The starting design, a 93-residue minibinder, lay against an alpha/beta hydrolase family protein from Alphaproteobacteria. Its first strand paired with a strand of the target, while its second helix rested on a largely hydrophobic helical face.

Target sequence: MPDYMHRALLAAYLQTAAHNTMIPETIEIYSAPWLGTTGQPAFYRQIAQMDQMYTDEVEPLYRPLDCPVRVLWGQEDNWIPAAKGDALAALISNTSCTHIQCAGHLVQEDRPEAIVAAILNQIQTSTPS

Starting design: MRVIILTFKNEEKYEKYVEEEDKDFEDFDNEWLKGLLSEKTIGLLEEKGFEILDVKVKKKRVGNTLVIRNEIVIKSKDGEKFPVVIFEEIIPQ

This is the structural model for those sequences.
């Protein structure tokens, strides 16, 4: 595919991962791995494999022992449904999934403050309110 | 991308976890990812009065998914240290 057409397709694809409109500079950051003679073929191989259950392959990675765990998932995630987060949390005993409103697949782009709030909530043992 | 957050009250448990749980994680010093979770998260934590003592970013490919592991040590205004591990999943490169 010509580079300009690939860039247009890639930008449209990446924007579906976020709830908020990403500025062009942010789009370029996420596009970079999928550009050029190595990146463009890798992107289309990934798209051809969209029916795979990617979440299930990484689940063994997230079974830490003896520490608090929190799962965050964007409620507006158009790539992987937020209900998958509930299933993951059930596999990781003693945790729950927090669904983040107004956040898509890229939670760090849409609601970075929710990530910080979750970290601070977990490390607090006693907080005057 | 989903976010999974692990917190540790004990540096010994944190060090054991990062050394034992997955030796296949590689150091990740990629300029294009610096604008992702760690920089935005660090900036917001600093605004709330926390100090960032250490940031390590590592990667591992699991199937068609690139998993990023952020290993962050934050310090409260009272001087207490909190190691945090944050997993992010990125569609493969």
């Amino acid at each position: 595919m010509p580079d300009y057409m690939h860039r247009a397709l890639l930008a449209a694809y990446l924007q579906t991962a976020a709830h908020n409109t990403m500025i062009p500079e942010t789009i370029e950051i996420y596009s970079a791995p999928w550009l050029g003679t190595t990146g463009q073929p890798a992107f289309y191989r990934q798209i051809a494999q969209m029916d795979q259950m990617y979440t299930d392959e990484v689940e063994p990675l997230y079974r830490p022992l003896d520490c608090p765990v929190r799962v965050l998932w964007g409620q507006e995630d158009n790539w992987i449904p937020a209900a998958k987060g509930d299933a993951l949390a059930a596999l990781i005993s003693n945790t729950s999934c927090t669904h983040i409103q107004c956040a898509g697949h890229l939670v760090q782009e849409d609601r970075p403050e929710a990530i910080v709030a979750a970290i601070l909530n977990q490390i607090q043992t006693s907080t005057p309110s | 991308m989903r976010v999974i957050i692990l917190t540790f009250k004990n540096e010994e448990k944190y060090e054991k976890y990062v050394e034992e749980e997955d030796k296949d994680f590689e150091d990740f010093d990629n300029e294009w990812l610096k604008g992702l979770l760690s920089e935005k998260t660090i900036g917001l934590l600093e605004e709330k009065g926390f100090e960032i003592l250490d940031v390590k970013v590592k990667k591992k490919r699991v199937g068609n998914t690139l998993v990023i592991r952020n290993e962050i040590v934050i310090k409260s205004k009272d001087g207490e240290k909190f190691p945090v591990v944050i997993f992010e999943e990125i569609i493969p490169q």

All structures and binding effects described here were computed, and none was measured. At the outset, the backbones of binder Val3, Ile5 and Thr7 formed hydrogen bonds with target Leu72, Arg70 and Pro68, and binder Met1 was bonded to target His105. On the second helix, binder Leu44 and Leu45 covered target Val116, and binder Lys40 formed a salt bridge with target Glu109.

The first round made the replacements R2Y, I5L and V62A, and binding was predicted to hold, so the starting design stayed. In the binder's first strand, Tyr2 kept the contacts of arginine with target Trp73 and Leu88 and added Thr55, Val58 and Tyr62. Binder Leu5 preserved the strand pairing but shifted its packing from target Leu72 toward Arg70, Ala118 and Gln122. The smaller binder Ala62 nearly lost touch with target Glu57 and Val58. Gains and losses may have cancelled.

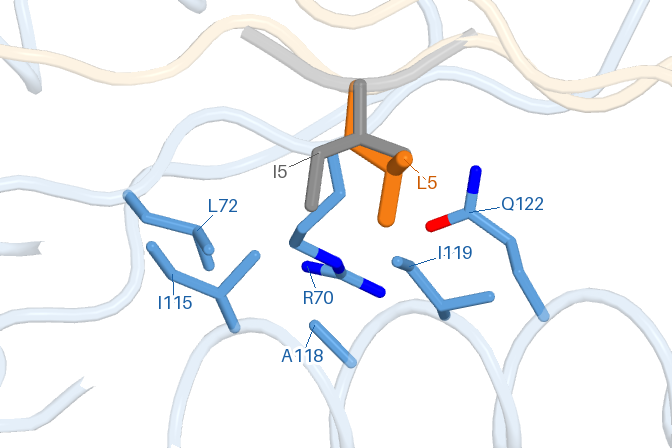
The I5L replacement beside target Arg70, Leu72, Ile119 and Gln122, with the old side chain gray, the new one orange and target residues blue. These views use one predicted model apiece and draw its polar contacts as dashes; some don't hold up in repeat predictions, and the text doesn't count them.

The second round combined E21T and P92F. The pair was scored as affinity-enhancing in the prediction and was carried forward. Binder position 21, in the first helix, made no lasting contact as either residue. In the binder's tail, Pro92 had rested only on target Gln46, whereas Phe92 also reached Tyr13, Trp34 and Trp79. A phenyl ring suits such aromatic surroundings and was the likelier source of the gain, although it was not tested alone.

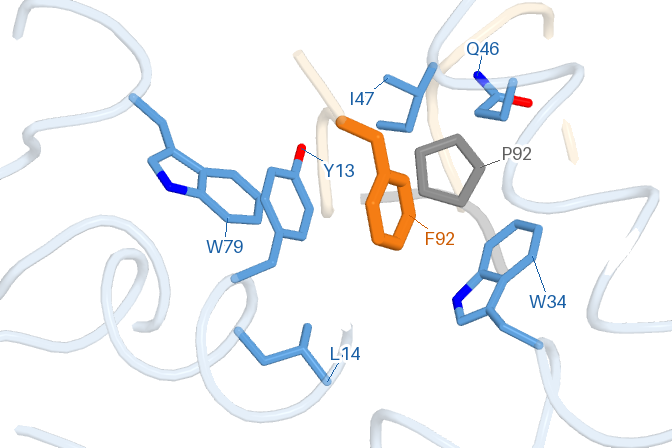
P92F among target Tyr13, Trp34, Gln46 and Trp79, with the old binder laid onto the new pose.

The variant carrying M1R and E31A was predicted to bind less tightly than the best design so far and was set aside. Binder Arg1 kept methionine's packing on target His105, Leu106 and Gln108 and added Tyr30, but lost a backbone hydrogen bond to Asp77. Binder Ile91 also lost its backbone bond to target His105. Loop position 31 of the binder had no stable contact before or after, so a long, charged side chain at the chain's start was the more plausible burden.

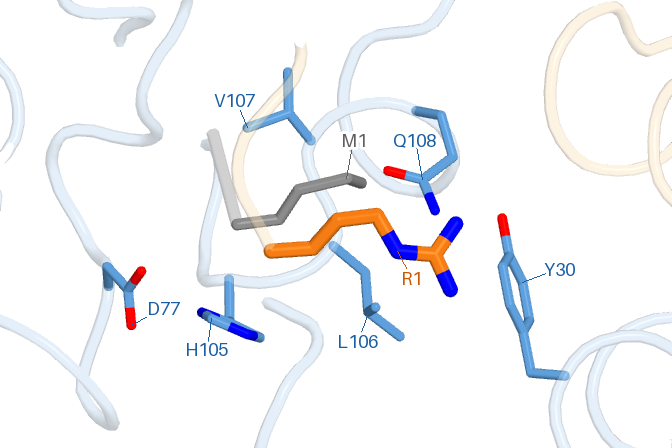
M1R near target Tyr30, Asp77, His105, Leu106 and Gln108.

With R2L and T65V, predicted binding was about unchanged, and neither was retained. Binder Leu2 lay on target Trp73 and Leu88, as arginine had, and added Val71. In the binder's third strand, Thr65 had only grazed target Gln46 and Tyr54, while Val65 settled on Tyr54 and Val58. Exchanging a hydroxyl for a methyl suits that nonpolar patch, but the added contacts brought no net benefit in this pairing.

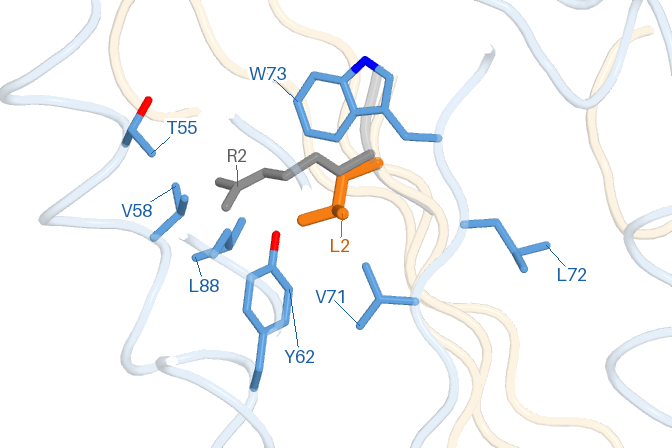
R2L beside target Val71, Trp73 and Leu88.

The next round paired M1Y with E88Q, a combination computed to reduce affinity and not kept. Binder Tyr1 held its backbone bonds to target His105 but gave up the contacts with Asp77 and Gln108. In the fourth strand, binder Gln88 lost the faint touch that glutamate had made on target Gln108. As with Arg1, binder Ile91 lost its bond to target His105, suggesting that a large first residue disturbed the neighboring strand.

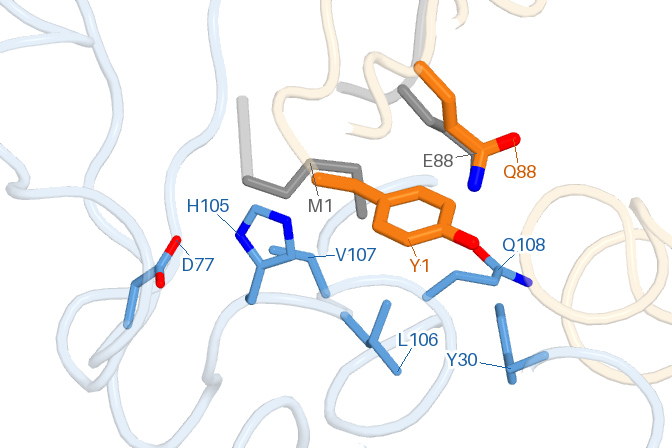
M1Y and E88Q, with target Asp77, His105, Leu106 and Gln108.

A variant with F82L and V84T, both in the binder's fourth strand, was expected to bind about as tightly as the best design so far, which remained in place. Binder Leu82 covered target Ile123 as phenylalanine had, so an aromatic ring seemed unnecessary there. The more polar binder Thr84 no longer packed on target Ile119, a loss without evident net cost.

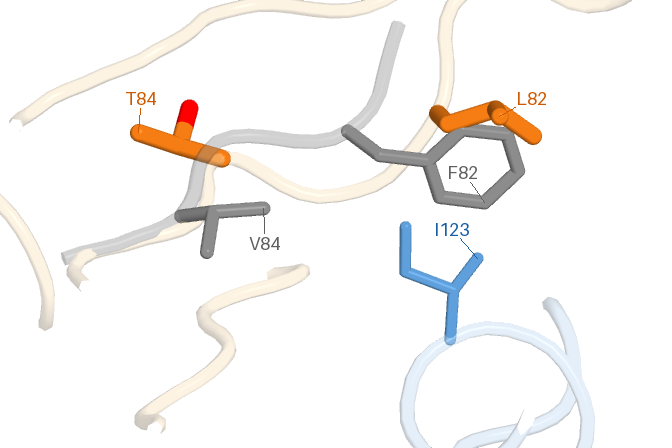
F82L and V84T with target Ile123, the old binder laid onto the new pose.

Predicted binding improved with M1G and T65V, and both were adopted. Binder Gly1 shed all of methionine's packing and the bond to target Asp77, yet kept its backbone bonds to His105. Binder Val65 again lay on target Tyr54 and Val58, and binder Val3 gained target Val107. Since T65V had earlier appeared in a neutral pair, glycine may have made the difference, though the change at position 2 clouded that comparison. Together with the arginine and tyrosine variants, this suggested that position 1 served through its backbone and did better without bulk.

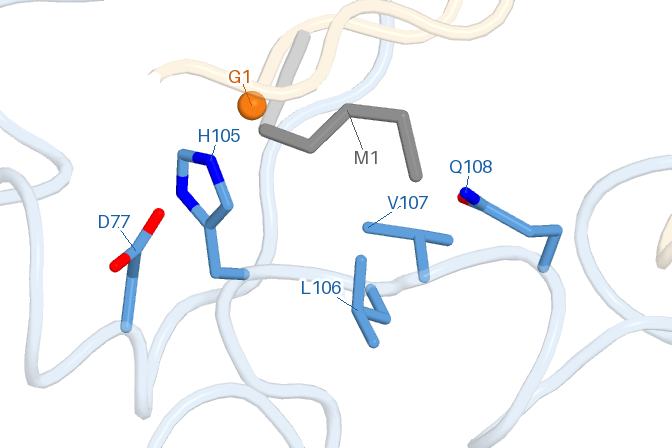
M1G beside target Asp77, His105, Leu106 and Gln108.

The set K13N, F82Y and I91L came out as affinity-reducing in the model and was dropped. In the first helix, binder Asn13 lost lysine's marginal contact with target Asp66, while binder Tyr82 still covered target Ile123. Binder Leu91, in the fourth strand, kept target Ile80 and the backbone bond to His105 but no longer packed against that histidine. Binder Phe92 also came away from target Trp79. Moving the side-chain branch at position 91 may have loosened the tail.

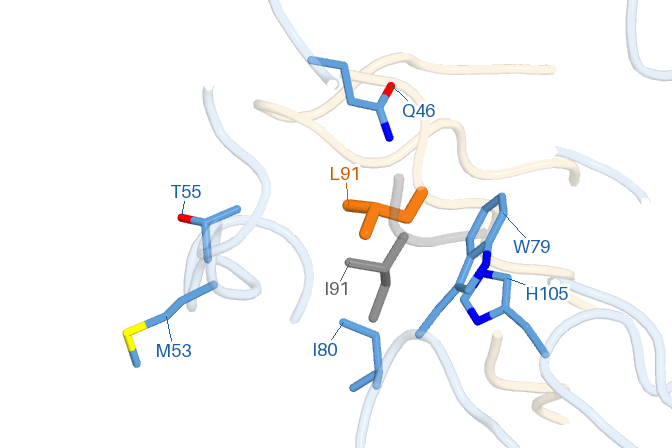
I91L near target Trp79, Ile80 and His105.

The variant bearing L6A, K9R and E89G was modelled as a weaker binder than the best design so far and went no further. Binder Leu6 had packed on target Cys67 and Val69 beside the paired strands, whereas alanine touched only Leu65. Binder Gly89 forfeited glutamate's hydrogen bond to target Tyr62, and glycine generally supports a strand poorly. A new bond from binder loop residue Arg9 to the backbone of target Ser126 apparently did not compensate.

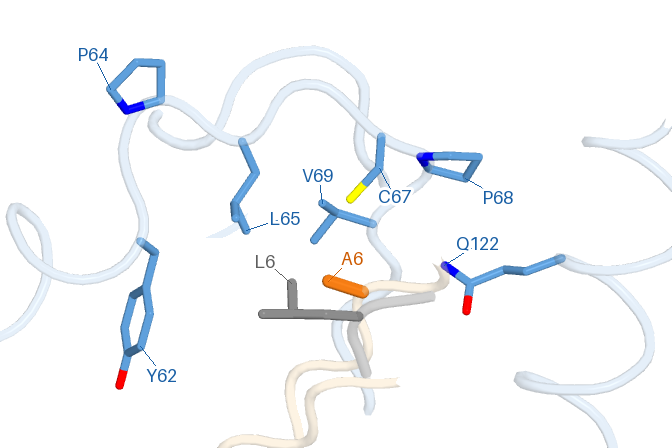
L6A beside target Leu65, Cys67 and Val69.

Binding was predicted to hold with T41I and K48N, both in the binder's second helix, and neither was taken up. Binder Ile41 turned threonine's glancing contacts into packing on target Ile115 and Val116, as suits a hydrophobic face. The shorter binder Asn48 kept target Leu120 but lost Val116, which the aliphatic stem of lysine had reached. One change may have offset the other.

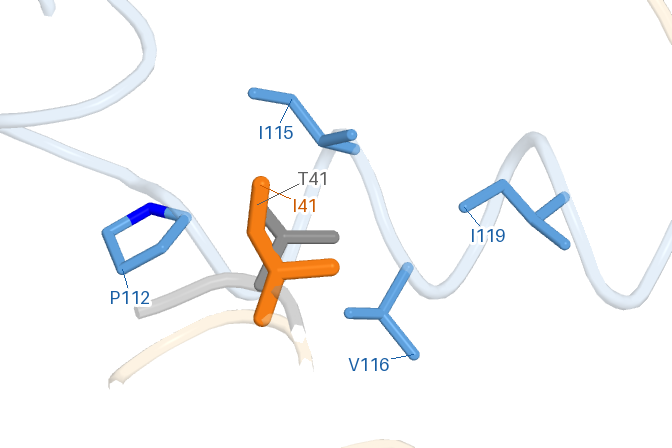
T41I against target Pro112, Ile115, Val116 and Ile119.

Together, I5F and I91L lowered the computed affinity and were discarded. Binder Phe5 kept its backbone pairing with target Arg70 and spread onto Ala118, but lost isoleucine's backbone bond to Gln122. Binder Leu91 left target Ile80 and His105 for Tyr54 and Trp79. Leucine at 91 had now appeared in two unfavorable variants, losing the histidine packing in both, so the ring at position 5 could not be blamed alone.

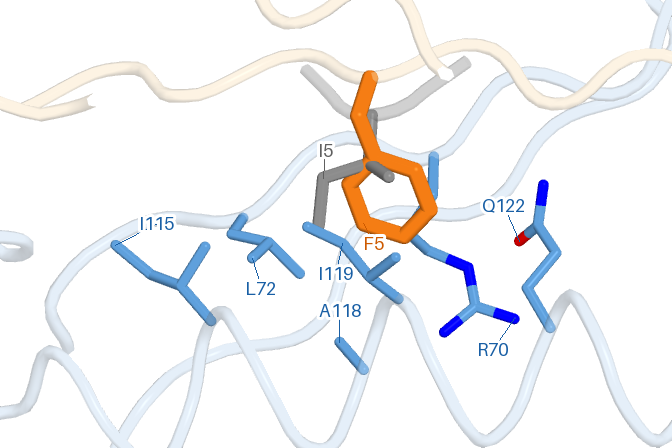
I5F among target Arg70, Leu72, Ala118, Ile119 and Gln122.

The I4W and K60T variant was predicted to bind less tightly, leaving the best design so far unchanged. Binder Ile4 had touched target Tyr62, and tryptophan extended this to Val69, Val71, Leu88 and Ile92. In the second strand, binder Thr60 retained only a trace of lysine's contact with target Leu61, and binder Val3 lost target Val107. The wider packing did not explain the outcome, although a large indole could have strained the paired strands.

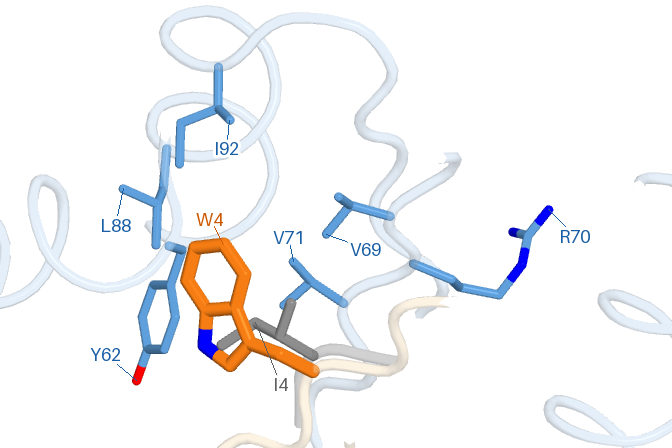
I4W among target Tyr62, Val69, Val71, Leu88 and Ile92.

Predicted binding worsened with R2M, I5Y and F8L, and these first-strand replacements were not kept. Binder Met2 could not form the salt bridge that arginine by then made with target Glu59. Binder Leu8 stayed on target Cys67 and added Leu65. Binder Tyr5 packed broadly but lost the backbone bonds to target Arg70 and Gln122, and binder Thr7 came unpaired from target Pro68. An aromatic ring at position 5 may have pried the strands apart, whereas leucine had been tolerated.

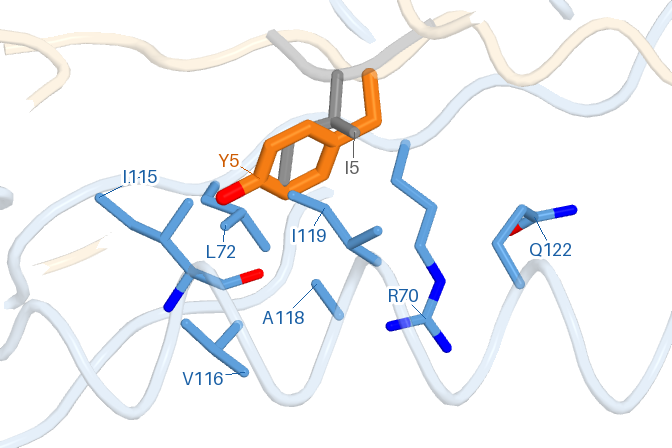
I5Y near target Arg70, Leu72, Ile115, Ala118 and Ile119.

The fourth-strand pair V84T and I90L was rated affinity-reducing by the calculation and was rejected. Binder Thr84 again lost target Ile119. Binder Leu90 kept target Tyr30 but lost Leu106, which isoleucine had also covered. Because V84T had been tolerated in an earlier combination, suspicion fell more on position 90, where a beta-branched side chain may have fitted better.

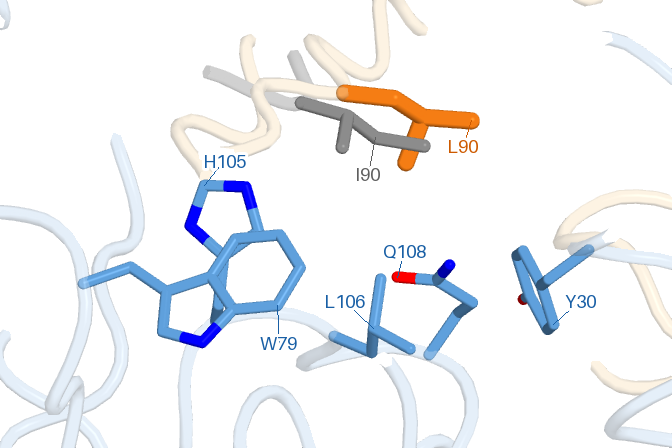
I90L beside target Tyr30 and Leu106.

With F50W and F92V, the binder was expected to hold the target less tightly than the best design so far, and both were left behind. In a binder loop, Trp50 lay on target Leu120 just as phenylalanine had. Binder Val92 kept only target Trp34, losing Tyr13 and Trp79. This mirrored the second round and strengthened the inference that the aromatic cluster favored a ring at position 92.

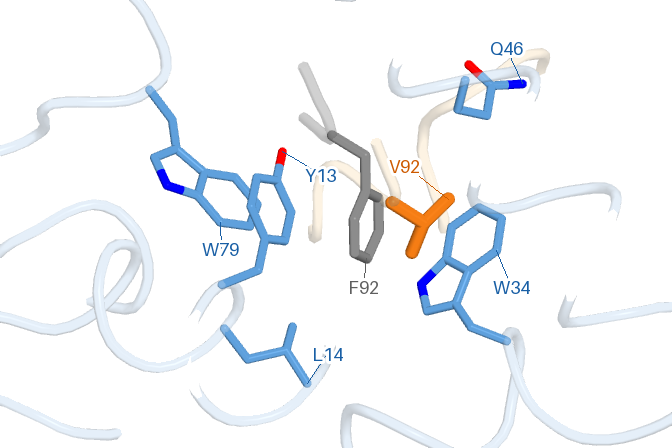
F92V among target Tyr13, Trp34 and Trp79.

Binding was predicted to improve with L37S, I86V and Q93N, and all three were carried forward. Binder Ser37, in the second helix, still touched target Gln108, a polar neighbor suited to a small hydroxyl side chain. Binder Val86, in the fourth strand, packed on target Ile115 instead of Ile119. At the chain's end, binder Asn93 kept the backbone bond to target Tyr13 and traded packing on Met50 for a hydrogen bond to the backbone of Trp79. That bond may have secured the tail, but no replacement was isolated.

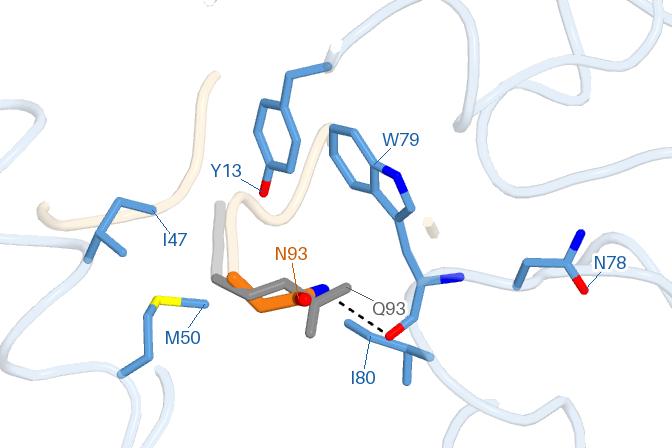
Q93N near target Tyr13, Met50 and Trp79.

This variant was the best overall. It carried M1G, E21T, L37S, T65V, I86V, P92F and Q93N, and it was predicted to bind far better than the starting design, with a confidently modelled interface.

Final design: GRVIILTFKNEEKYEKYVEETDKDFEDFDNEWLKGLSSEKTIGLLEEKGFEILDVKVKKKRVGNVLVIRNEIVIKSKDGEKFPVVVFEEIIFN

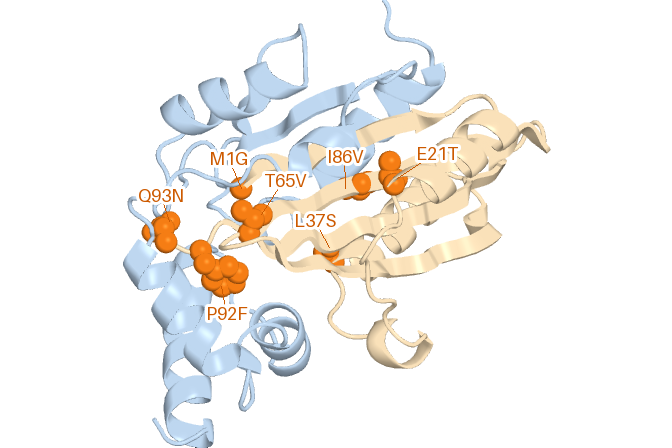
The whole final complex, with the target pale blue, the binder pale orange and side chains that differ from the start as orange spheres.

The predictions favored a binder whose first strand stayed paired with target Pro68, Arg70 and Leu72, with glycine at binder position 1 bonding to target His105 and aliphatic side chains at binder positions 3 to 6. At the other end of the chain, they favored isoleucine at 90 and 91, an aromatic ring at 92 among target Tyr13, Trp34 and Trp79, and a short amide at 93. Nonpolar binder residues at 44, 45, 50 and 82 covered the target helix bearing Val116, Leu120 and Ile123, while binder Arg2, Lys40 and Glu89 supplied polar links to target Glu59, Glu109 and Tyr62.

Since replacements always came in groups, the cautions are inferences. The predictions argued against bulk at binder position 1, aromatic rings at 4 and 5, leucine at 90 and 91, and small side chains at 6, 89 and 92. Extra packing alone was a poor guide, and preserved backbone bonds with well-fitted side chains appeared to matter more.